# Reading a minibinder's interface with MraZ, swap by swap

The target is the transcriptional regulator MraZ from Bacteroidota.

Target sequence: MSHFLGEFDCKLDAKGRMMIPVGLKKQLPGAENEGLVINRGFEKHLVIYTRKEWDKIVDDLSKLNQYEKKTREFIRYFTRGASELTLDSAGRVLLPKALTEYAGIGSDVTLACQFNKIEVWATDAYEAQMDNEPENFANLAEEVMGGAGRRSDD

Starting minibinder: HETREERLRKAQAALQMAPDMEAARETFAQIRRELPGMSPEERAEIRRNYEAIAARALRLARKYGVAEAREHARRIVEFIEEIR

Modelled complex:
Amino acid sequence: MSHFLGEFDCKLDAKGRMMIPVGLKKQLPGAENEGLVINRGFEKHLVIYTRKEWDKIVDDLSKLNQYEKKTREFIRYFTRGASELTLDSAGRVLLPKALTEYAGIGSDVTLACQFNKIEVWATDAYEAQMDNEPENFANLAEEVMGGAGRRSDD
Amino acid sequence: HETREERLRKAQAALQMAPDMEAARETFAQIRRELPGMSPEERAEIRRNYEAIAARALRLARKYGVAEAREHARRIVEFIEEIR
């Protein structure tokens, strides 16, 4: 199934197109025929899904308790900005201007894989998020496991 | 007082995390099936990738106070320990 790996540096051209890196394109069989979906992240980044993964996510969300106003409002908010991406003959996709403006993307893009989705960041924003990262896995594990051990609730 | 946009983003983070946790579970199951055929280099790349994802989930947990994001980070760390 889909489990996307890696980080990739890309360039967005003056028209808002970027070449999908070869290492990522190999992980997206069928994207040329089915297309991709791009949407806003809940921070200042974008998210790319395969069509299959997008449809599954929307279907799963539709199974949530639709009698709750927050759930209906979220689903509407989450889906309203979604756009289809189609690879052109050169393997490029056009990122909608409204989305690149939302994410603050100029020319330097970082693609960061997240399980069944790909986050799209302005490279400087991505690097800024990483400045507070633990220096090694042991520090990360200690922080995650070392608190209450179950949850943060206060 | 929290703005409407802040509430929607917080609700988005909370409501979205369940699909991310489901995807993680499916992904880890697939990786476990593939492990016997992986080189040490491929395994190291997988570990590095999921360390970054766990760090991101932890940052989201701190920023939005979403317990699901901390649980997500914990599950990823447990997986990384499993495949060391």

Every structure and every change in binding here is a computed prediction, not a measurement.

## Helices 2 and 3

The first candidate is R74E/I80L. In the binder's helix 3, R74 rests against target M145, and I80 against target F137. Carrying both swaps, the binder is predicted to attach about as firmly as before. Both contacts survive, and E74 also reaches target V144, so these sites seem tolerant. The start remains the working design, the best so far and the base for the next candidate.

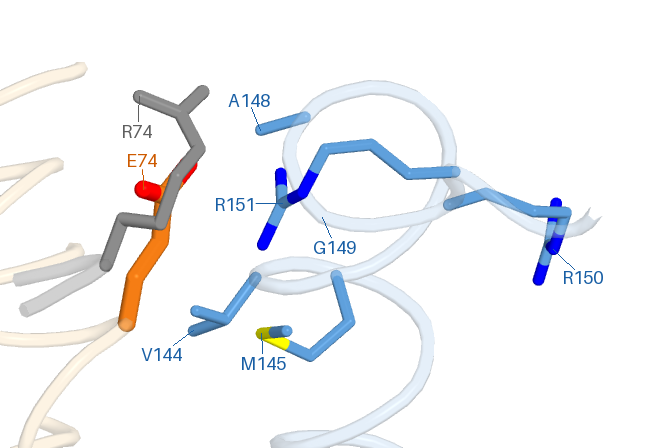
R74E near target V144 and M145, with the old side chain gray, the new one orange and target residues blue. Throughout, dashed lines are the polar contacts of just the one model drawn; the text counts only contacts that most of the models share.

R56E reverses a charge in helix 2, where R56 forms salt bridges with target E43 and E119, hydrogen bonds to H45 and lies against W121. For R56E, predicted binding is steady, and the swap is not kept. E56 sits near the like charge of target E119 but hydrogen bonds to Q114. The contacts do not explain why losing so much costs so little.

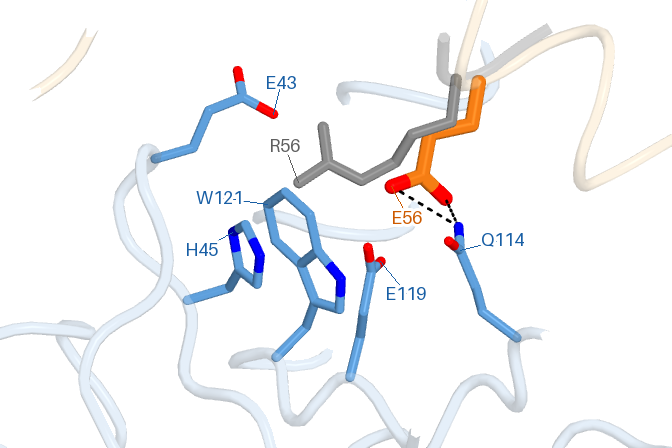
R56E among target E43, H45, Q114, E119 and W121.

I76V shortens a helix 3 residue that touches target F115. The swap leaves modelled binding essentially unchanged, so I76 stays. Valine makes no lasting target contact, which suggests that other binder residues cover F115 well enough.

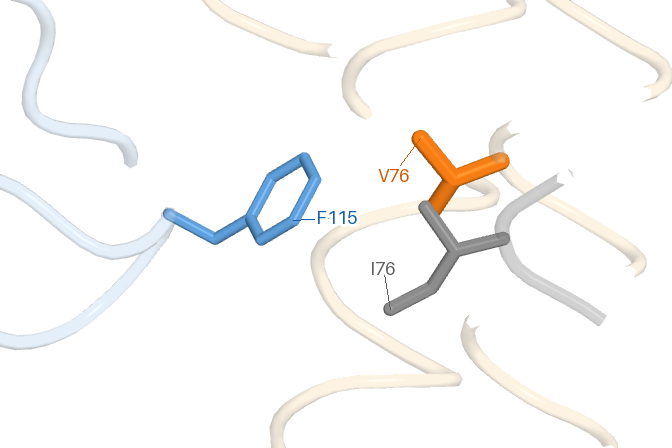
I76V beside target F115.

## Helix 1 and the start of helix 3

L8R puts a charge in helix 1, where leucine leans on target Y77. On this prediction, it would make binding no different, and L8 stays. The arginine finds no steady partner, so the Y77 contact seems to contribute little in this design.

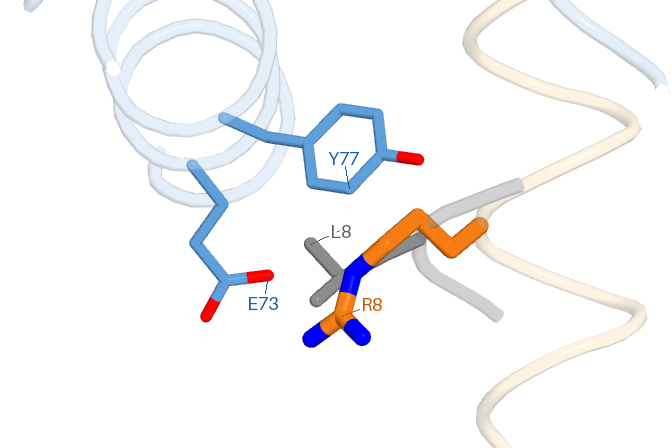
L8R near target E73 and Y77.

A67E changes a helix 3 alanine that has no regular contact with MraZ. With this swap, the binder is expected to hold on with much the same firmness. The glutamate also lacks a partner, probably explaining the flat result, and is not retained.

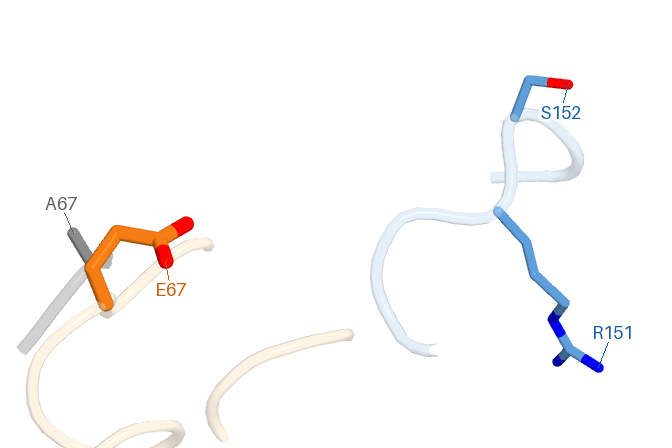
A67E with target R151 and S152.

L15F enlarges a helix 1 residue that touches target F74. For L15F, predicted binding is far higher, and this becomes the working design. The ring keeps F74 and also reaches target I57, D60, L61 and L64. It likely fills a mostly hydrophobic hollow that leucine is too small to span, shielding more nonpolar surface from water.

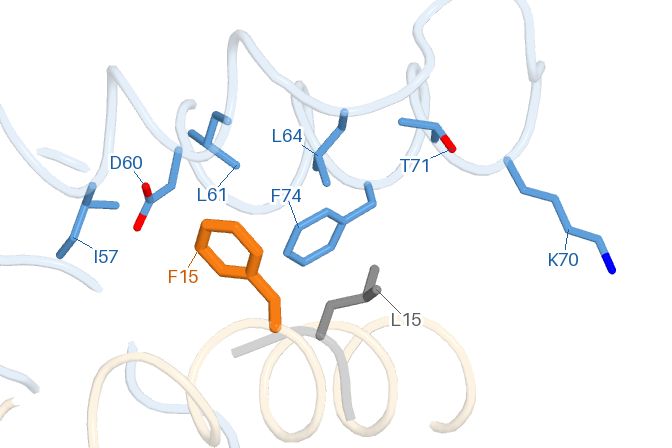
L15F among target I57, D60, L61, L64 and F74.

A13I/Q16E alters two nearby positions: A13 touches target F42, and Q16 hydrogen bonds to target Y49. The pair strengthens predicted binding and joins the working design. I13 offers F42 a larger nonpolar surface, while E16 trades the hydrogen bond for a salt bridge to target K117 and contact with F42 and F78. Either packing or charge pairing could be responsible, since neither swap is tried alone.

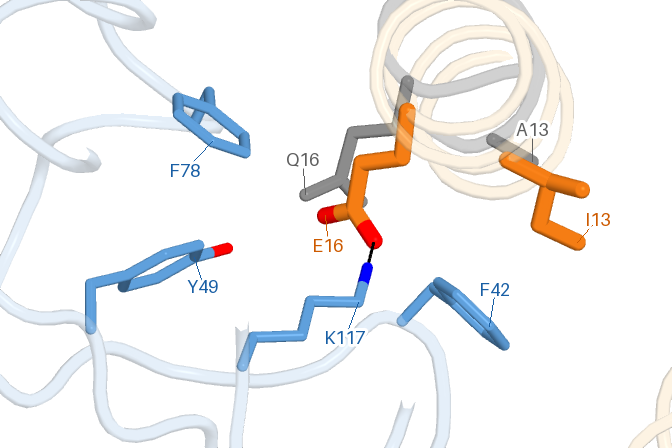
A13I/Q16E with target F42, Y49, F78 and K117.

## Around target E143 and F115

In R62A/A73R, the outgoing R62 forms a salt bridge with target E143 and hydrogen bonds to the backbone of N132, while binder A73 only grazes target V144. On this prediction, the pair would make binding weaker, and it is dropped. A62 touches target L140, and R73 merely brushes target A141 and M145. Losing the polar links of R62 is a plausible cause, though the bulkier residue at 73 may share the blame.

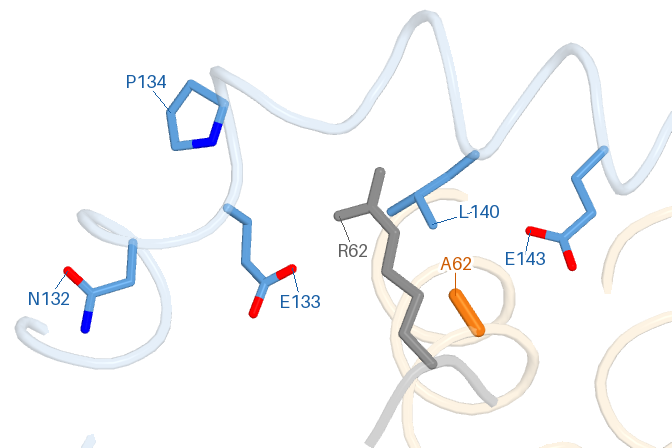
R62A near target N132, L140 and E143.

Y50L replaces a helix 2 tyrosine that lies against target F115. Carrying Y50L, the binder is predicted to attach more firmly, so the swap is kept. Leucine holds the same contact, and elsewhere binder E5, Q30 and A54 pick up target Y77, H3 and L140, respectively. The smaller side chain may let the helices settle more snugly.

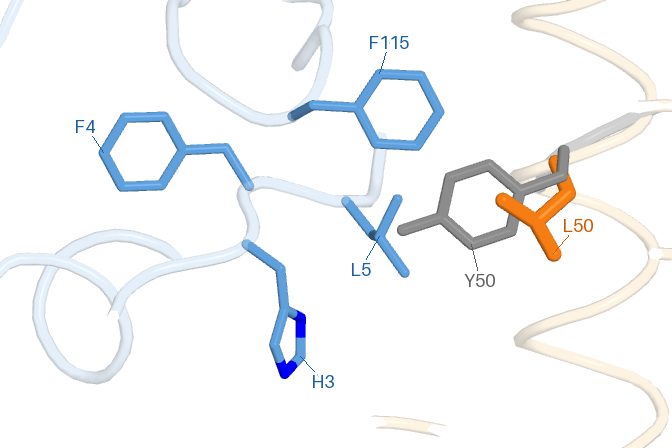
Y50L with target H3, F4, L5 and F115.

## Around target E73, F42 and E43

L8F/R9M returns to helix 1. L8 now nestles against target E73, F74 and Y77, and R9 both touches target F42 and hydrogen bonds to its backbone. For this pair, computed binding is lower, so the working design stands. F8 keeps the same neighbors, while M9 touches F42 without the hydrogen bond. That missing bond may be the cost, or the larger ring at 8 may fit poorly.

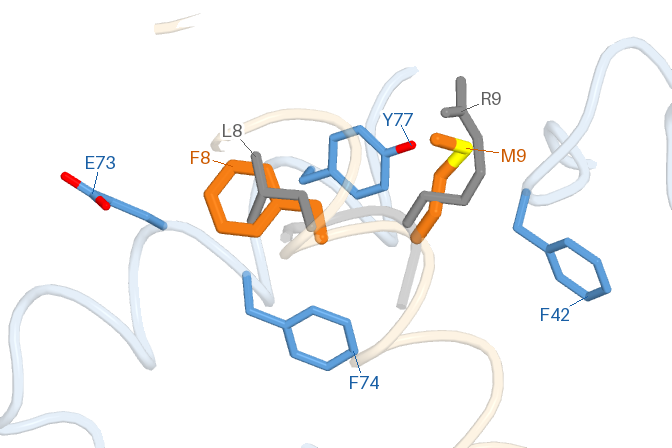
L8F/R9M against target F42, E73, F74 and Y77.

R4Y/Y64K changes two partners of acidic residues: R4 forms a salt bridge with target E73, and Y64 lies along target E43 and hydrogen bonds to it. The pair weakens predicted binding and is set aside. Y4 still touches E73 but cannot pair with its charge, and binder R7 loses its own bridge to E73. K64 makes no stable contact, despite a charge that should suit E43. Losses at either site could account for the result.

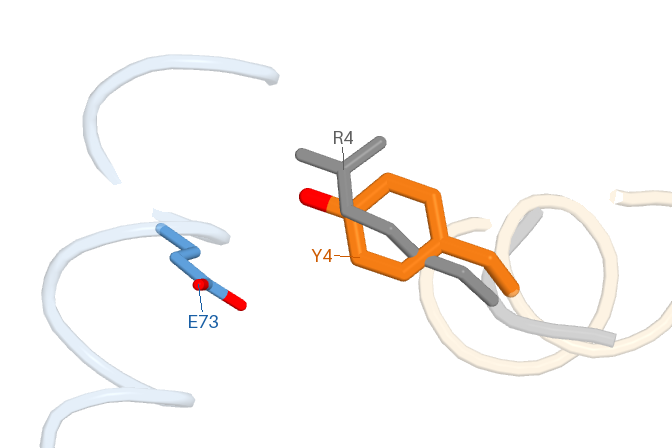
R4Y beside target E73.

## Helix 2 and its neighbors

R56D tries a shorter acid where R56 currently pairs with target E119 and touches W121. On this prediction, binding would be about the same, so R56 stays. Like glutamate before it, aspartate hydrogen bonds to target Q114 while sitting near negative charge, here E119 and E133. That bond may offer some compensation, and both candidates suggest the arginine is dispensable.

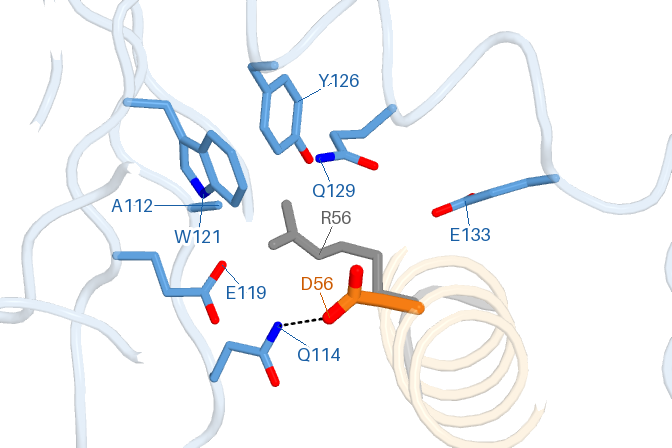
R56D among target Q114, E119, W121 and E133.

Next comes I53P/R74V. I53 contacts target Q114 and F115, and R74 lies across target V144 and M145. With both swaps, the binder is expected to attach about equally well, and neither is kept. Both new residues retain those partners. Proline usually disrupts a helix, so this computed tolerance deserves caution.

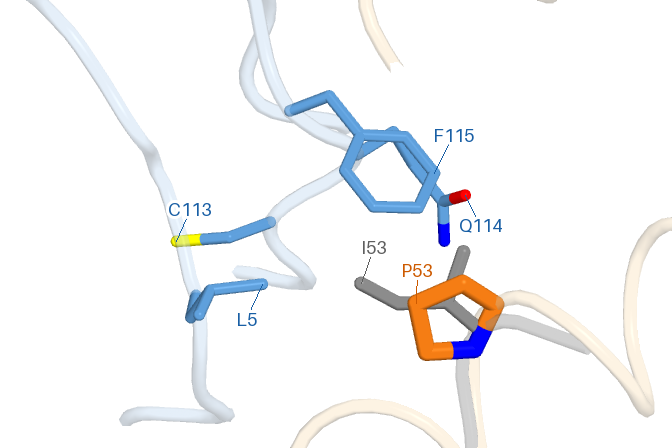
I53P near target Q114 and F115.

E26L/E81L removes two acids: E26 in helix 1, which has no steady partner, and E81 in helix 3, which touches target F137. For this pair, predicted binding holds level, and the glutamates stay. L26 just skims target H3 and L81 keeps F137, so the leucines probably bury little extra surface.

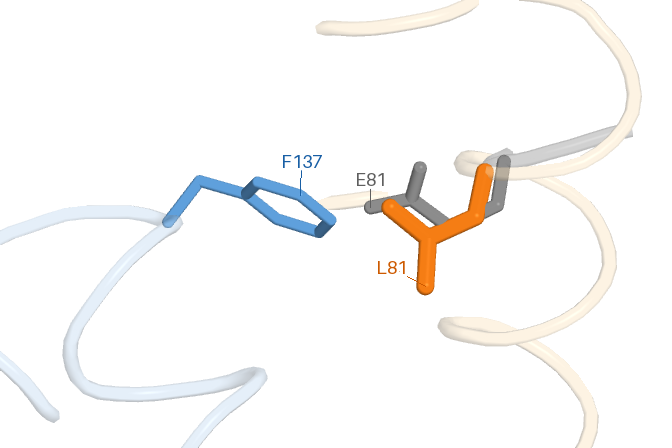
E81L beside target F137.

L58Y puts a ring where leucine meets target P134, L140, E143 and V144. The swap leaves modelled binding about where it was and is not adopted. Tyrosine keeps those neighbors and hydrogen bonds to E143, but binder R62 loses its salt bridge to that same residue. The gain and loss may cancel.

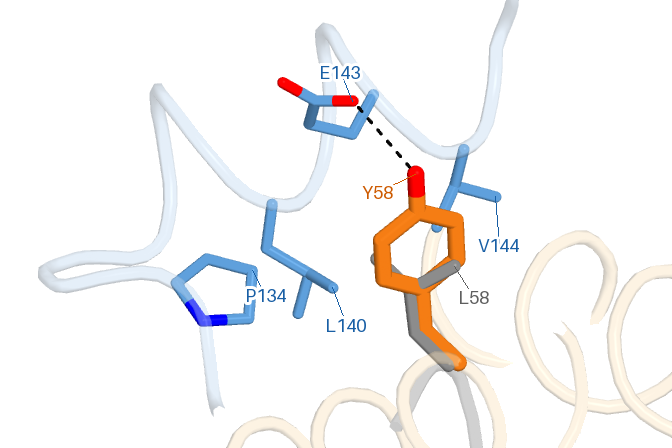
L58Y among target P134, L140, E143 and V144.

## The loop at target K117

D20A removes a helix 1 aspartate that forms a salt bridge with target K117. On this prediction, D20A would make binding stronger, and it enters the working design. Alanine makes only faint contact with target F115 and N116, while binder Q12 gains a hydrogen bond to the backbone of target R40. Since binder E16 already pairs with K117, a second acid may not repay the cost of shedding its water.

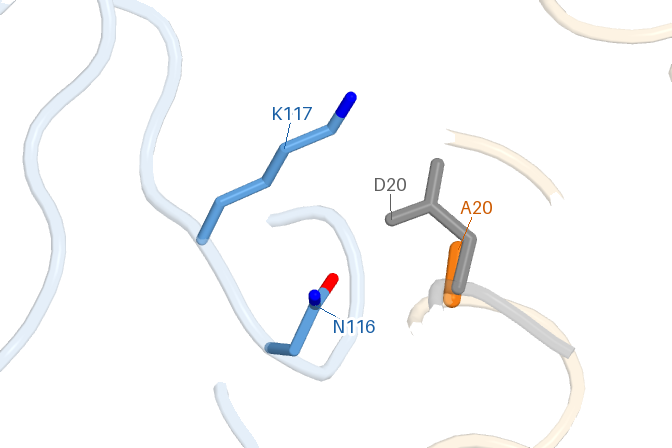
D20A beside target N116 and K117.

## What MraZ wants from a binder

The best design overall carries A13I/L15F/Q16E/D20A/Y50L. It is predicted to bind far better than the start, with a confidently modelled interface.

Final sequence: HETREERLRKAQIAFEMAPAMEAARETFAQIRRELPGMSPEERAEIRRNLEAIAARALRLARKYGVAEAREHARRIVEFIEEIR

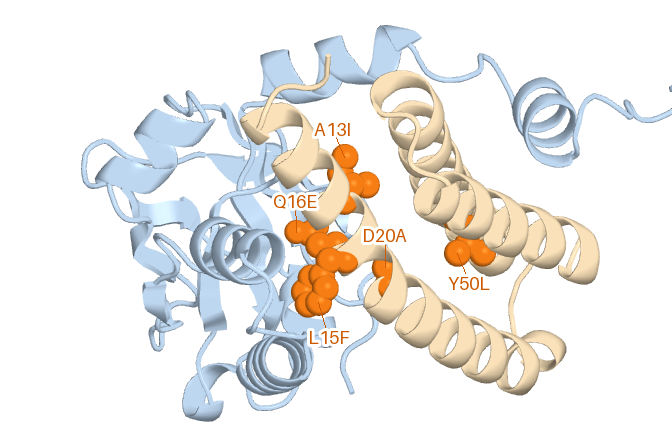
The final complex, with MraZ pale blue, the binder pale orange and side chains that differ from the start as orange spheres.

Above all, the predictions favor phenylalanine at binder position 15, reaching target I57, L61 and F74. Nearby, they favor isoleucine at 13 together with glutamate at 16, facing target F42 and K117. Beside target F115, smaller nonpolar residues do better at two positions: alanine at 20 and leucine at 50.

They also favor keeping the polar links from binder R4, R9, R62 and Y64 to target E73, the F42 backbone, E143 and E43, respectively. Every candidate with weaker predicted binding replaces at least one of these residues, so removing them is the main thing to avoid, though none is tested alone.

Binder positions 53, 56, 58, 74, 76, 80 and 81 touch the target yet tolerate the swaps tried. Bulk alone is no recipe: the ring at 58 meets the same neighbors for no predicted gain, whereas the favored ring at 15 reaches new hydrophobic surface.